# Side-chain changes in a minibinder against Treponema Cas2

Our target is the CRISPR-associated protein Cas2 from Treponema.

Target sequence: MFISVIIEPGGLDSGKMMVDILSRYGFQKIQRSCWESLKLNETELSALKKDLDRVTDYYDKIRIYQFPLNGLFVITEMKQKKWRKCCFNGTSRPKN

Starting minibinder sequence: SREEIVEDATVVRYGARGLPREDGKAILKGYARYRRMQGMSPEEARELVRQAAEVLAASGSPEARELAAMMLEVVEELKEEEAEEAASQ

Folding the sequences together gives this model.
């Protein structure tokens, strides 16, 4: 999966922990707030979200972009310690 | 189809919503790279972004027009980056 993550830390301690987690999962920082991974499976993505949730607080913000090969385009946002998800279904598939 | 273009514009609008301009641009450039990884030409990937910008601008909201303007900037930046890459080869 191609995954992009945008983080907006609410504090220095949680910011460092989020960066450490993203680095451990093999993400590359492409600019100040944006991290990319070209290879992450669904199991690793689920573990990533749990790890990020464990180290974040009310003032941290995260947005995760899943660019599908054969599925839904998914945007997952964490704000105020709540995760929300928006899926764009396969009826808007790329032109074959 | 217009439905696919409308859906792509909705994805871009939701995906860039509330981001600082530079972060929104980074996500859009990532989307263009993703389409090229699927086999789309650089020109086709840029055209996809441009068409989505036109759909957003046509929706009429001030927010959508601002996002469309940012997307057109990304189209031009992608053209420049691609030209620089070609010159370096």

Every structure and binding outcome here comes from computational prediction, and none is measured.

## D23N

We begin with D23N, in the binder's second helix, and the predicted stability of the complex stays about the same. Asp23 rests against the target's Ile6 and hydrogen bonds to its Gln31. Asparagine keeps both contacts, although the binder adopts a different pose, so the negative charge seems dispensable. We keep the starting design.

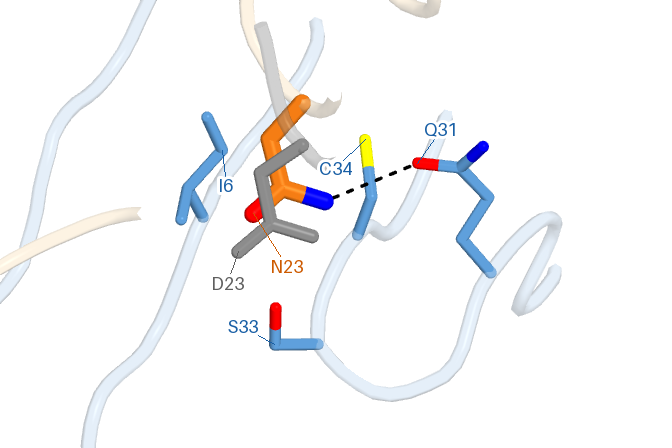
D23N near target Ile6 and Gln31, with the old side chain in gray, the new one in orange and target residues in blue. These views use one predicted model apiece and draw its polar contacts as dashes; the text follows the consensus of the predictions, so the two can differ.

## A26H

A26H, a turn along the same helix, is predicted to destabilize the complex. Alanine tucks its methyl group against target Gln31 and Cys34. With histidine, the binder cannot be placed reliably, so we can only infer that the ring is too bulky here.

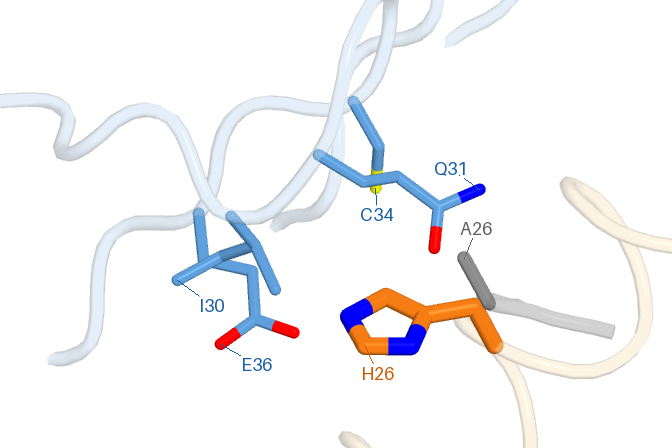
A26H with target Ile30, Gln31, Cys34 and Glu36.

## Y34E

For Y34E, the prediction is a less stable complex. Tyr34, further along helix 2, lies against the target's Phe2 and Leu69. The mutant has no dependable pose, but a charged carboxylate is plausibly a poor substitute for a ring beside these hydrophobic residues.

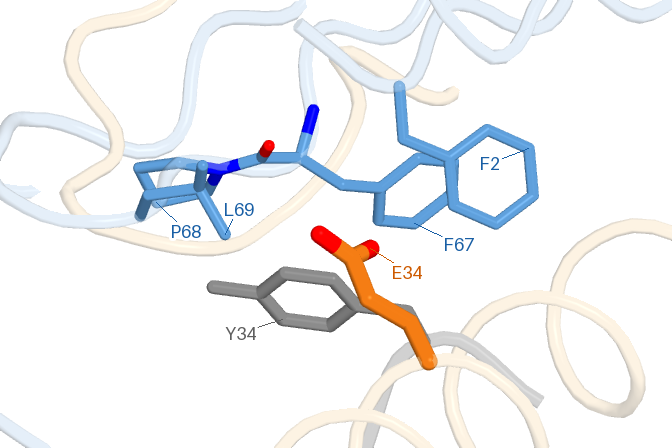
Y34E laid onto the earlier design's pose, with target Phe2, Phe67, Pro68 and Leu69.

## Y14R

Moving to helix 1, Y14R is expected to destabilize the complex. The tyrosine covers a nonpolar patch formed by target Ile75, Cys86 and Phe88. Where arginine would sit is uncertain, though its charged tip probably suits that patch less well.

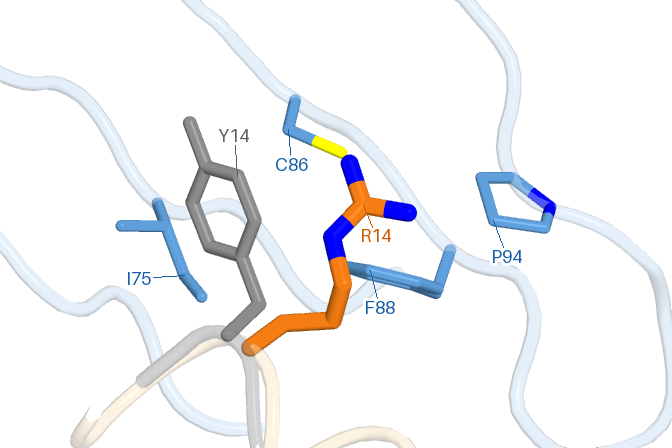
Y14R beside target Ile75, Cys86 and Phe88.

## R17W

R17W, in the loop between these helices, leaves predicted stability essentially unchanged. Arg17 uses its backbone to hydrogen bond to target Arg63, whereas tryptophan leans on target Tyr65 and Phe73.

The binder shifts, its Glu3 forming a salt bridge with target Lys49 and its Glu4 making backbone hydrogen bonds with target Trp83 and Lys85. Meanwhile, binder Tyr14, Gly15 and Asp23 lose contacts with target Ile75, Tyr65 and Ile6, respectively. Gains and losses may cancel, and we leave this mutation behind.

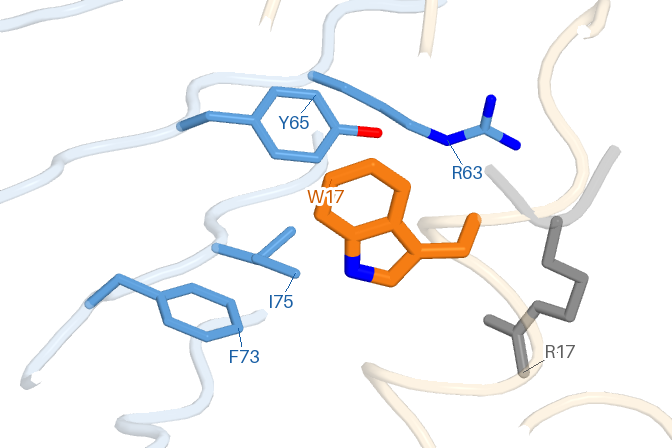
R17W with target Arg63, Tyr65, Phe73 and Ile75.

## Y34P

Back in helix 2, Y34P is predicted to destabilize the complex, and no reliable pose emerges. Proline, like glutamate, removes the ring that meets target Phe2 and Leu69, which could explain both results. It also lacks the backbone amide hydrogen that helps hold a helix together.

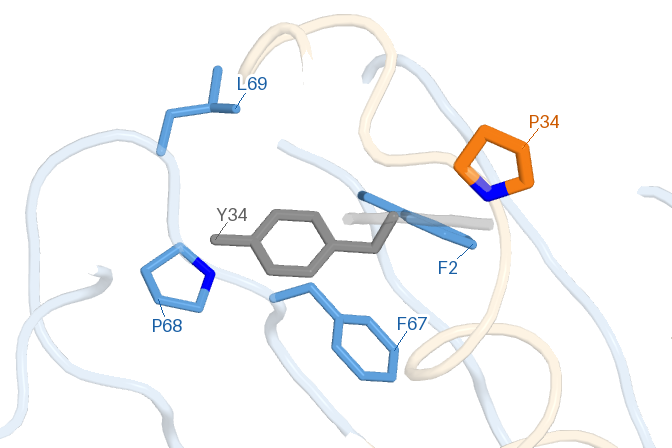
Y34P superimposed on the earlier design's pose, near target Phe2 and Leu69.

## R33N

With R33N, the modelled complex is about as stable as before. Arg33, in helix 2, forms a salt bridge with target Glu36, while the shorter, neutral asparagine only grazes target Phe2. Binder Met37 also loses contact with target Leu38. The salt bridge apparently contributes little, but with nothing gained, arginine stays.

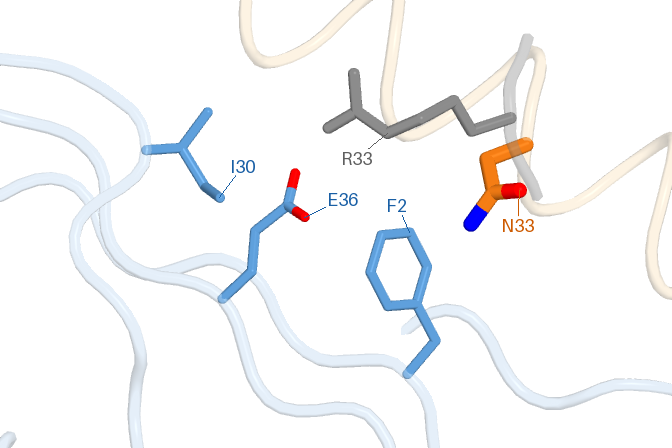
R33N with target Phe2, Ile30 and Glu36.

## I27P

The I27P mutation destabilizes the predicted complex. Ile27 reaches from helix 2 to the target's Ile6 and Tyr65. We have no trustworthy structure for the mutant, but proline would give up much of that hydrophobic reach and might kink the helix.

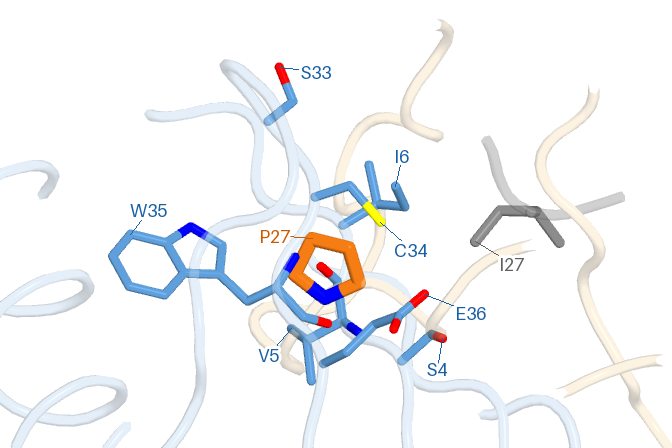
I27P laid onto the earlier design's pose, with target residues including Ser4, Ile6 and Cys34.

## I27K

At the same position, I27K is also predicted to destabilize the complex, again without a settled pose. Lysine is comfortable in helices, so a kink is unlikely to explain both mutants. The likelier common cause is the loss of isoleucine's nonpolar fit against target Ile6 and Tyr65.

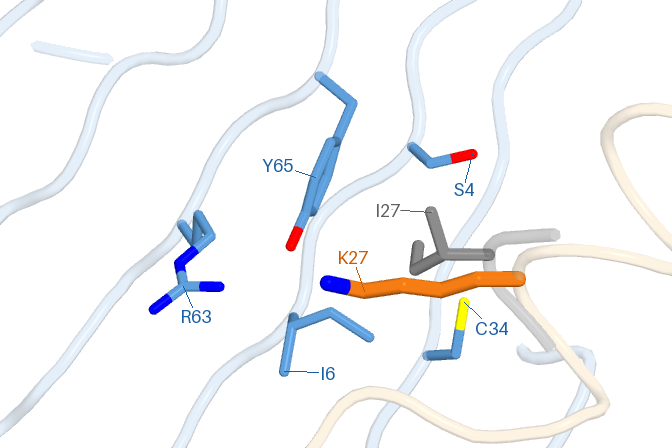
I27K overlaid on the earlier design's pose, near target Ile6, Arg63 and Tyr65.

## Y31M

Y31M makes little difference to predicted stability. Tyr31, in helix 2, contacts target Phe67, and the flexible methionine reaches both Phe67 and Phe2. As the pose shifts, binder Val11 trades target Phe73 and Phe88 for Cys86, while binder Val12 picks up Phe88. Another hydrophobic side chain seems acceptable here, yet the starting sequence remains the best design so far.

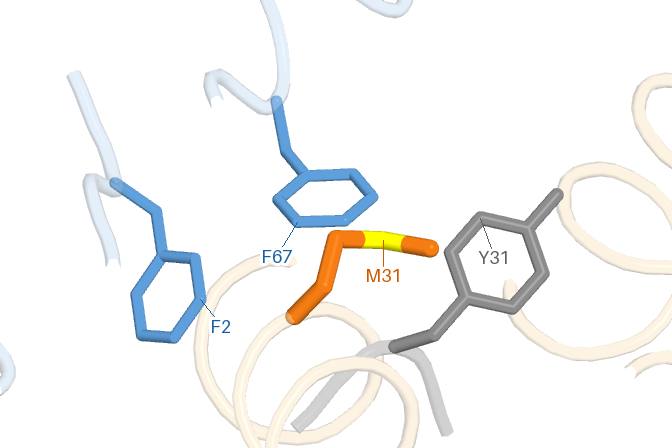
Y31M with target Phe2 and Phe67.

## E7Q

Now take E7Q, in helix 1, which is predicted to stabilize the complex. Glu7 only brushes target Phe88 and Asn89, but Gln7 hydrogen bonds to the backbone of Gly71 in a target loop. An amide can donate a hydrogen bond where a carboxylate cannot, which may explain the gain, even though binder Val11 and Tyr14 lose contact with target Phe88 and Ile75, respectively. We carry E7Q forward.

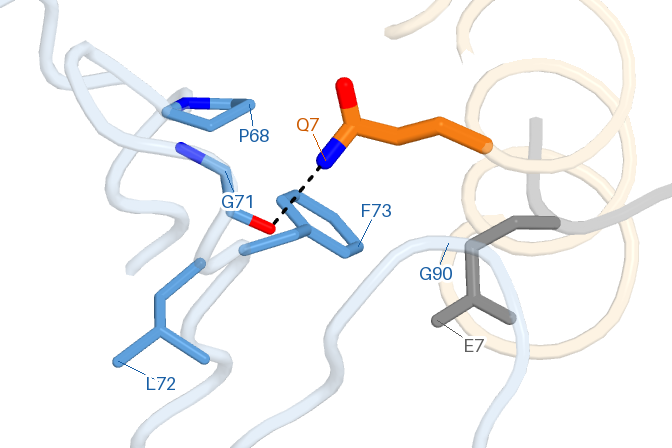
E7Q with the old binder laid onto the new pose, near target Gly71, Leu72 and Phe73.

## G30M

Added to that design, G30M is roughly neutral for predicted stability. Gly30, in helix 2, hardly reaches target Phe2 and Glu36, while methionine presses against both, plus Leu38 and Phe67. However, binder Arg17 comes close to the like-charged target Arg63, and binder Ala26 loses contact with target Gln31. These costs may offset the extra packing, and we keep glycine.

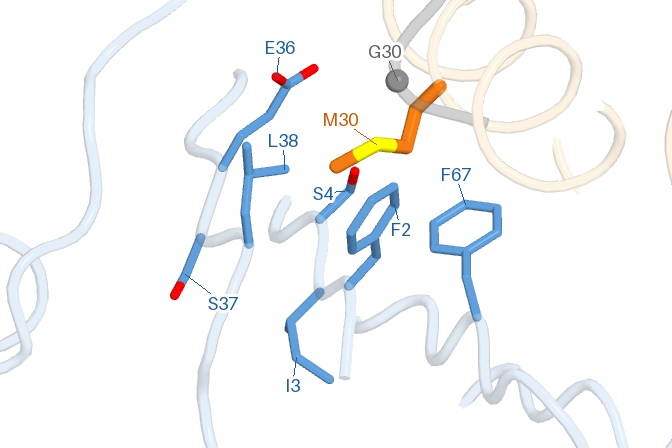
G30M among target Phe2, Glu36, Leu38 and Phe67.

## A16F

In the binder's loop, A16F stabilizes the modelled complex. Alanine makes only glancing contact with target Arg63, whereas phenylalanine settles against target Tyr65, plausibly a favorable meeting of aromatic rings.

Elsewhere, binder Gln7 adds a hydrogen bond to the backbone of target Phe88, binder Val11 regains that residue, and binder Ile27 reaches target Phe67. Binder Tyr34 gives up contacts with target Phe67 and Pro68. E7Q+A16F becomes the best design so far.

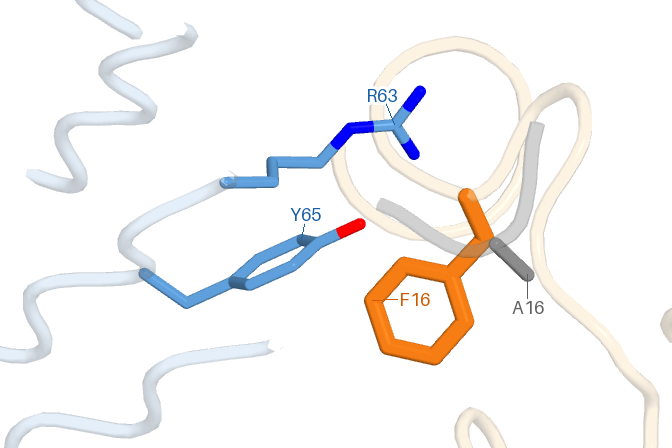
A16F with target Arg63 and Tyr65.

## F16L

Changing that residue again, F16L is predicted to destabilize the complex. Leucine still meets target Tyr65, so the mere presence of that contact does not explain the difference. Binder Leu19, Ile27 and Tyr31 lose target Ile6, Phe67 and Phe2, respectively, although Leu19 and Tyr34 gain other contacts. Perhaps a flat ring seats the binder better than either leucine or alanine. Phe16 stays.

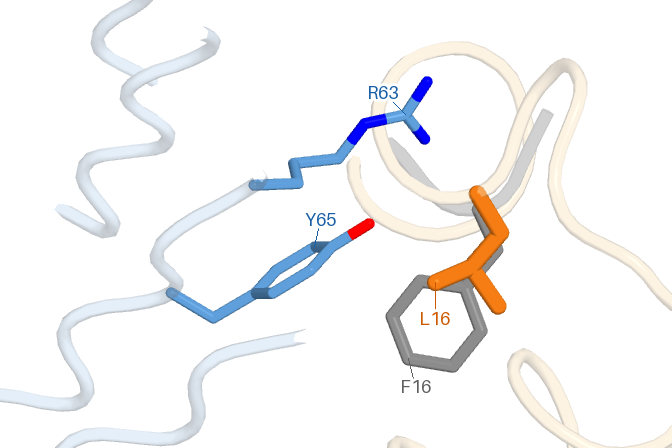
F16L beside target Arg63 and Tyr65.

## D8L

For D8L, in helix 1, the prediction is a more stable complex. Asp8 has no consistent partner on the target, while leucine lies against target Phe73. Binder Gln7 and Tyr31 now also meet Phe73, and binder Val11 reaches target Phe67. Replacing a charge with a nonpolar side chain seems to gather both helices around these rings. The best design so far is now E7Q+D8L+A16F.

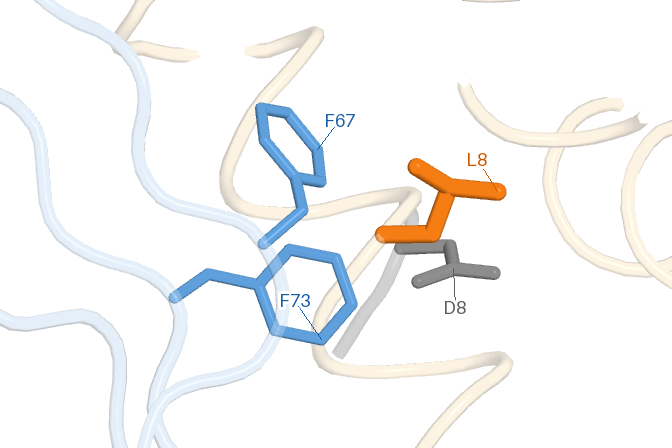
D8L with target Phe67 and Phe73.

## A26K

A26K, in helix 2, is predicted to destabilize the complex severely. In this design alanine just skims target Ile30, Gln31, Cys34 and Glu36. Lysine makes fuller contact with Ile30 and Gln31, but binder Glu22 and Asp23 lose their hydrogen bonds to Gln31, and Asp23 leaves target Ile6. Together with A26H, this suggests that a large side chain keeps the helix from sitting close. We retain alanine.

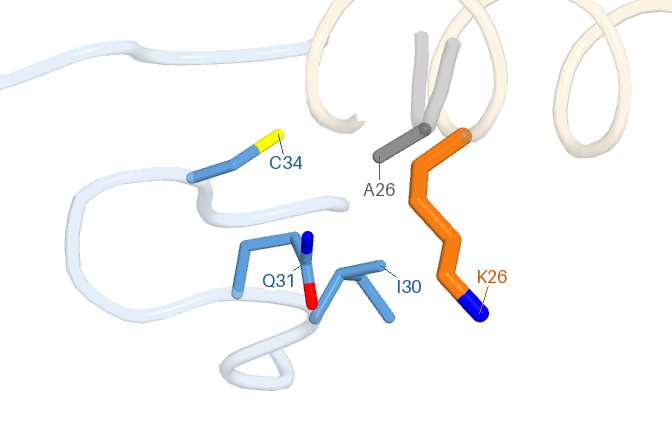
A26K with target Ile30, Gln31 and Cys34.

## What this target wants from a binder

The best design overall is E7Q+D8L+A16F, whose complex is predicted to be far more stable than that of the starting design.

Its sequence: SREEIVQLATVVRYGFRGLPREDGKAILKGYARYRRMQGMSPEEARELVRQAAEVLAASGSPEARELAAMMLEVVEELKEEEAEEAASQ

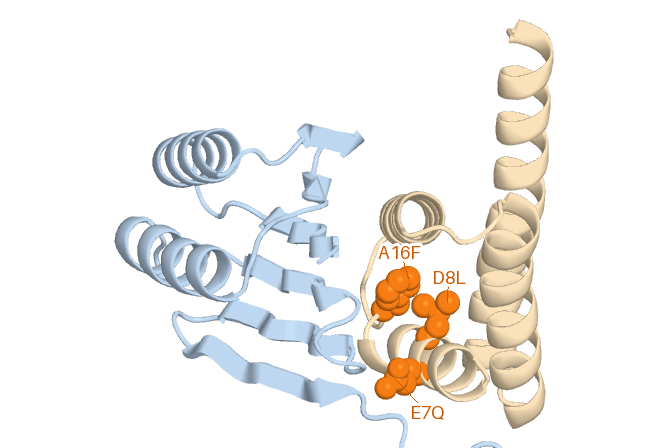
The whole final complex, with the target in pale blue, the binder in pale orange and the side chains of E7Q+D8L+A16F as orange spheres.

The predictions favor a binder that covers the aromatic residues on the target's strands. In helix 1, that means nonpolar Leu8 and Val11 against target Phe73, with Thr10, Val11 and aromatic Tyr14 against target Phe88. Binder position 7 benefits from a neutral amide that hydrogen bonds to the target backbone. In the loop, position 16 does best with an aromatic ring against target Tyr65, while the backbones of Gly15 and Arg17 hold target Arg63.

In helix 2, the predictions favor hydrophobic Ile27 over target Ile6 and Tyr65, and aromatic Tyr34 beside target Phe2. They also favor a small residue at position 26, which seems to let Glu22 and Asp23 reach target Gln31. Binder positions 17, 23, 30, 31 and 33 each tolerate the one replacement tried, without benefit.

The changes to avoid, by these predictions, are bulk at position 26, charge at 14, 27 or 34, proline at 27 or 34, and trading the ring at 16 for leucine. Extra contacts alone, as G30M shows, do not guarantee a more stable predicted complex.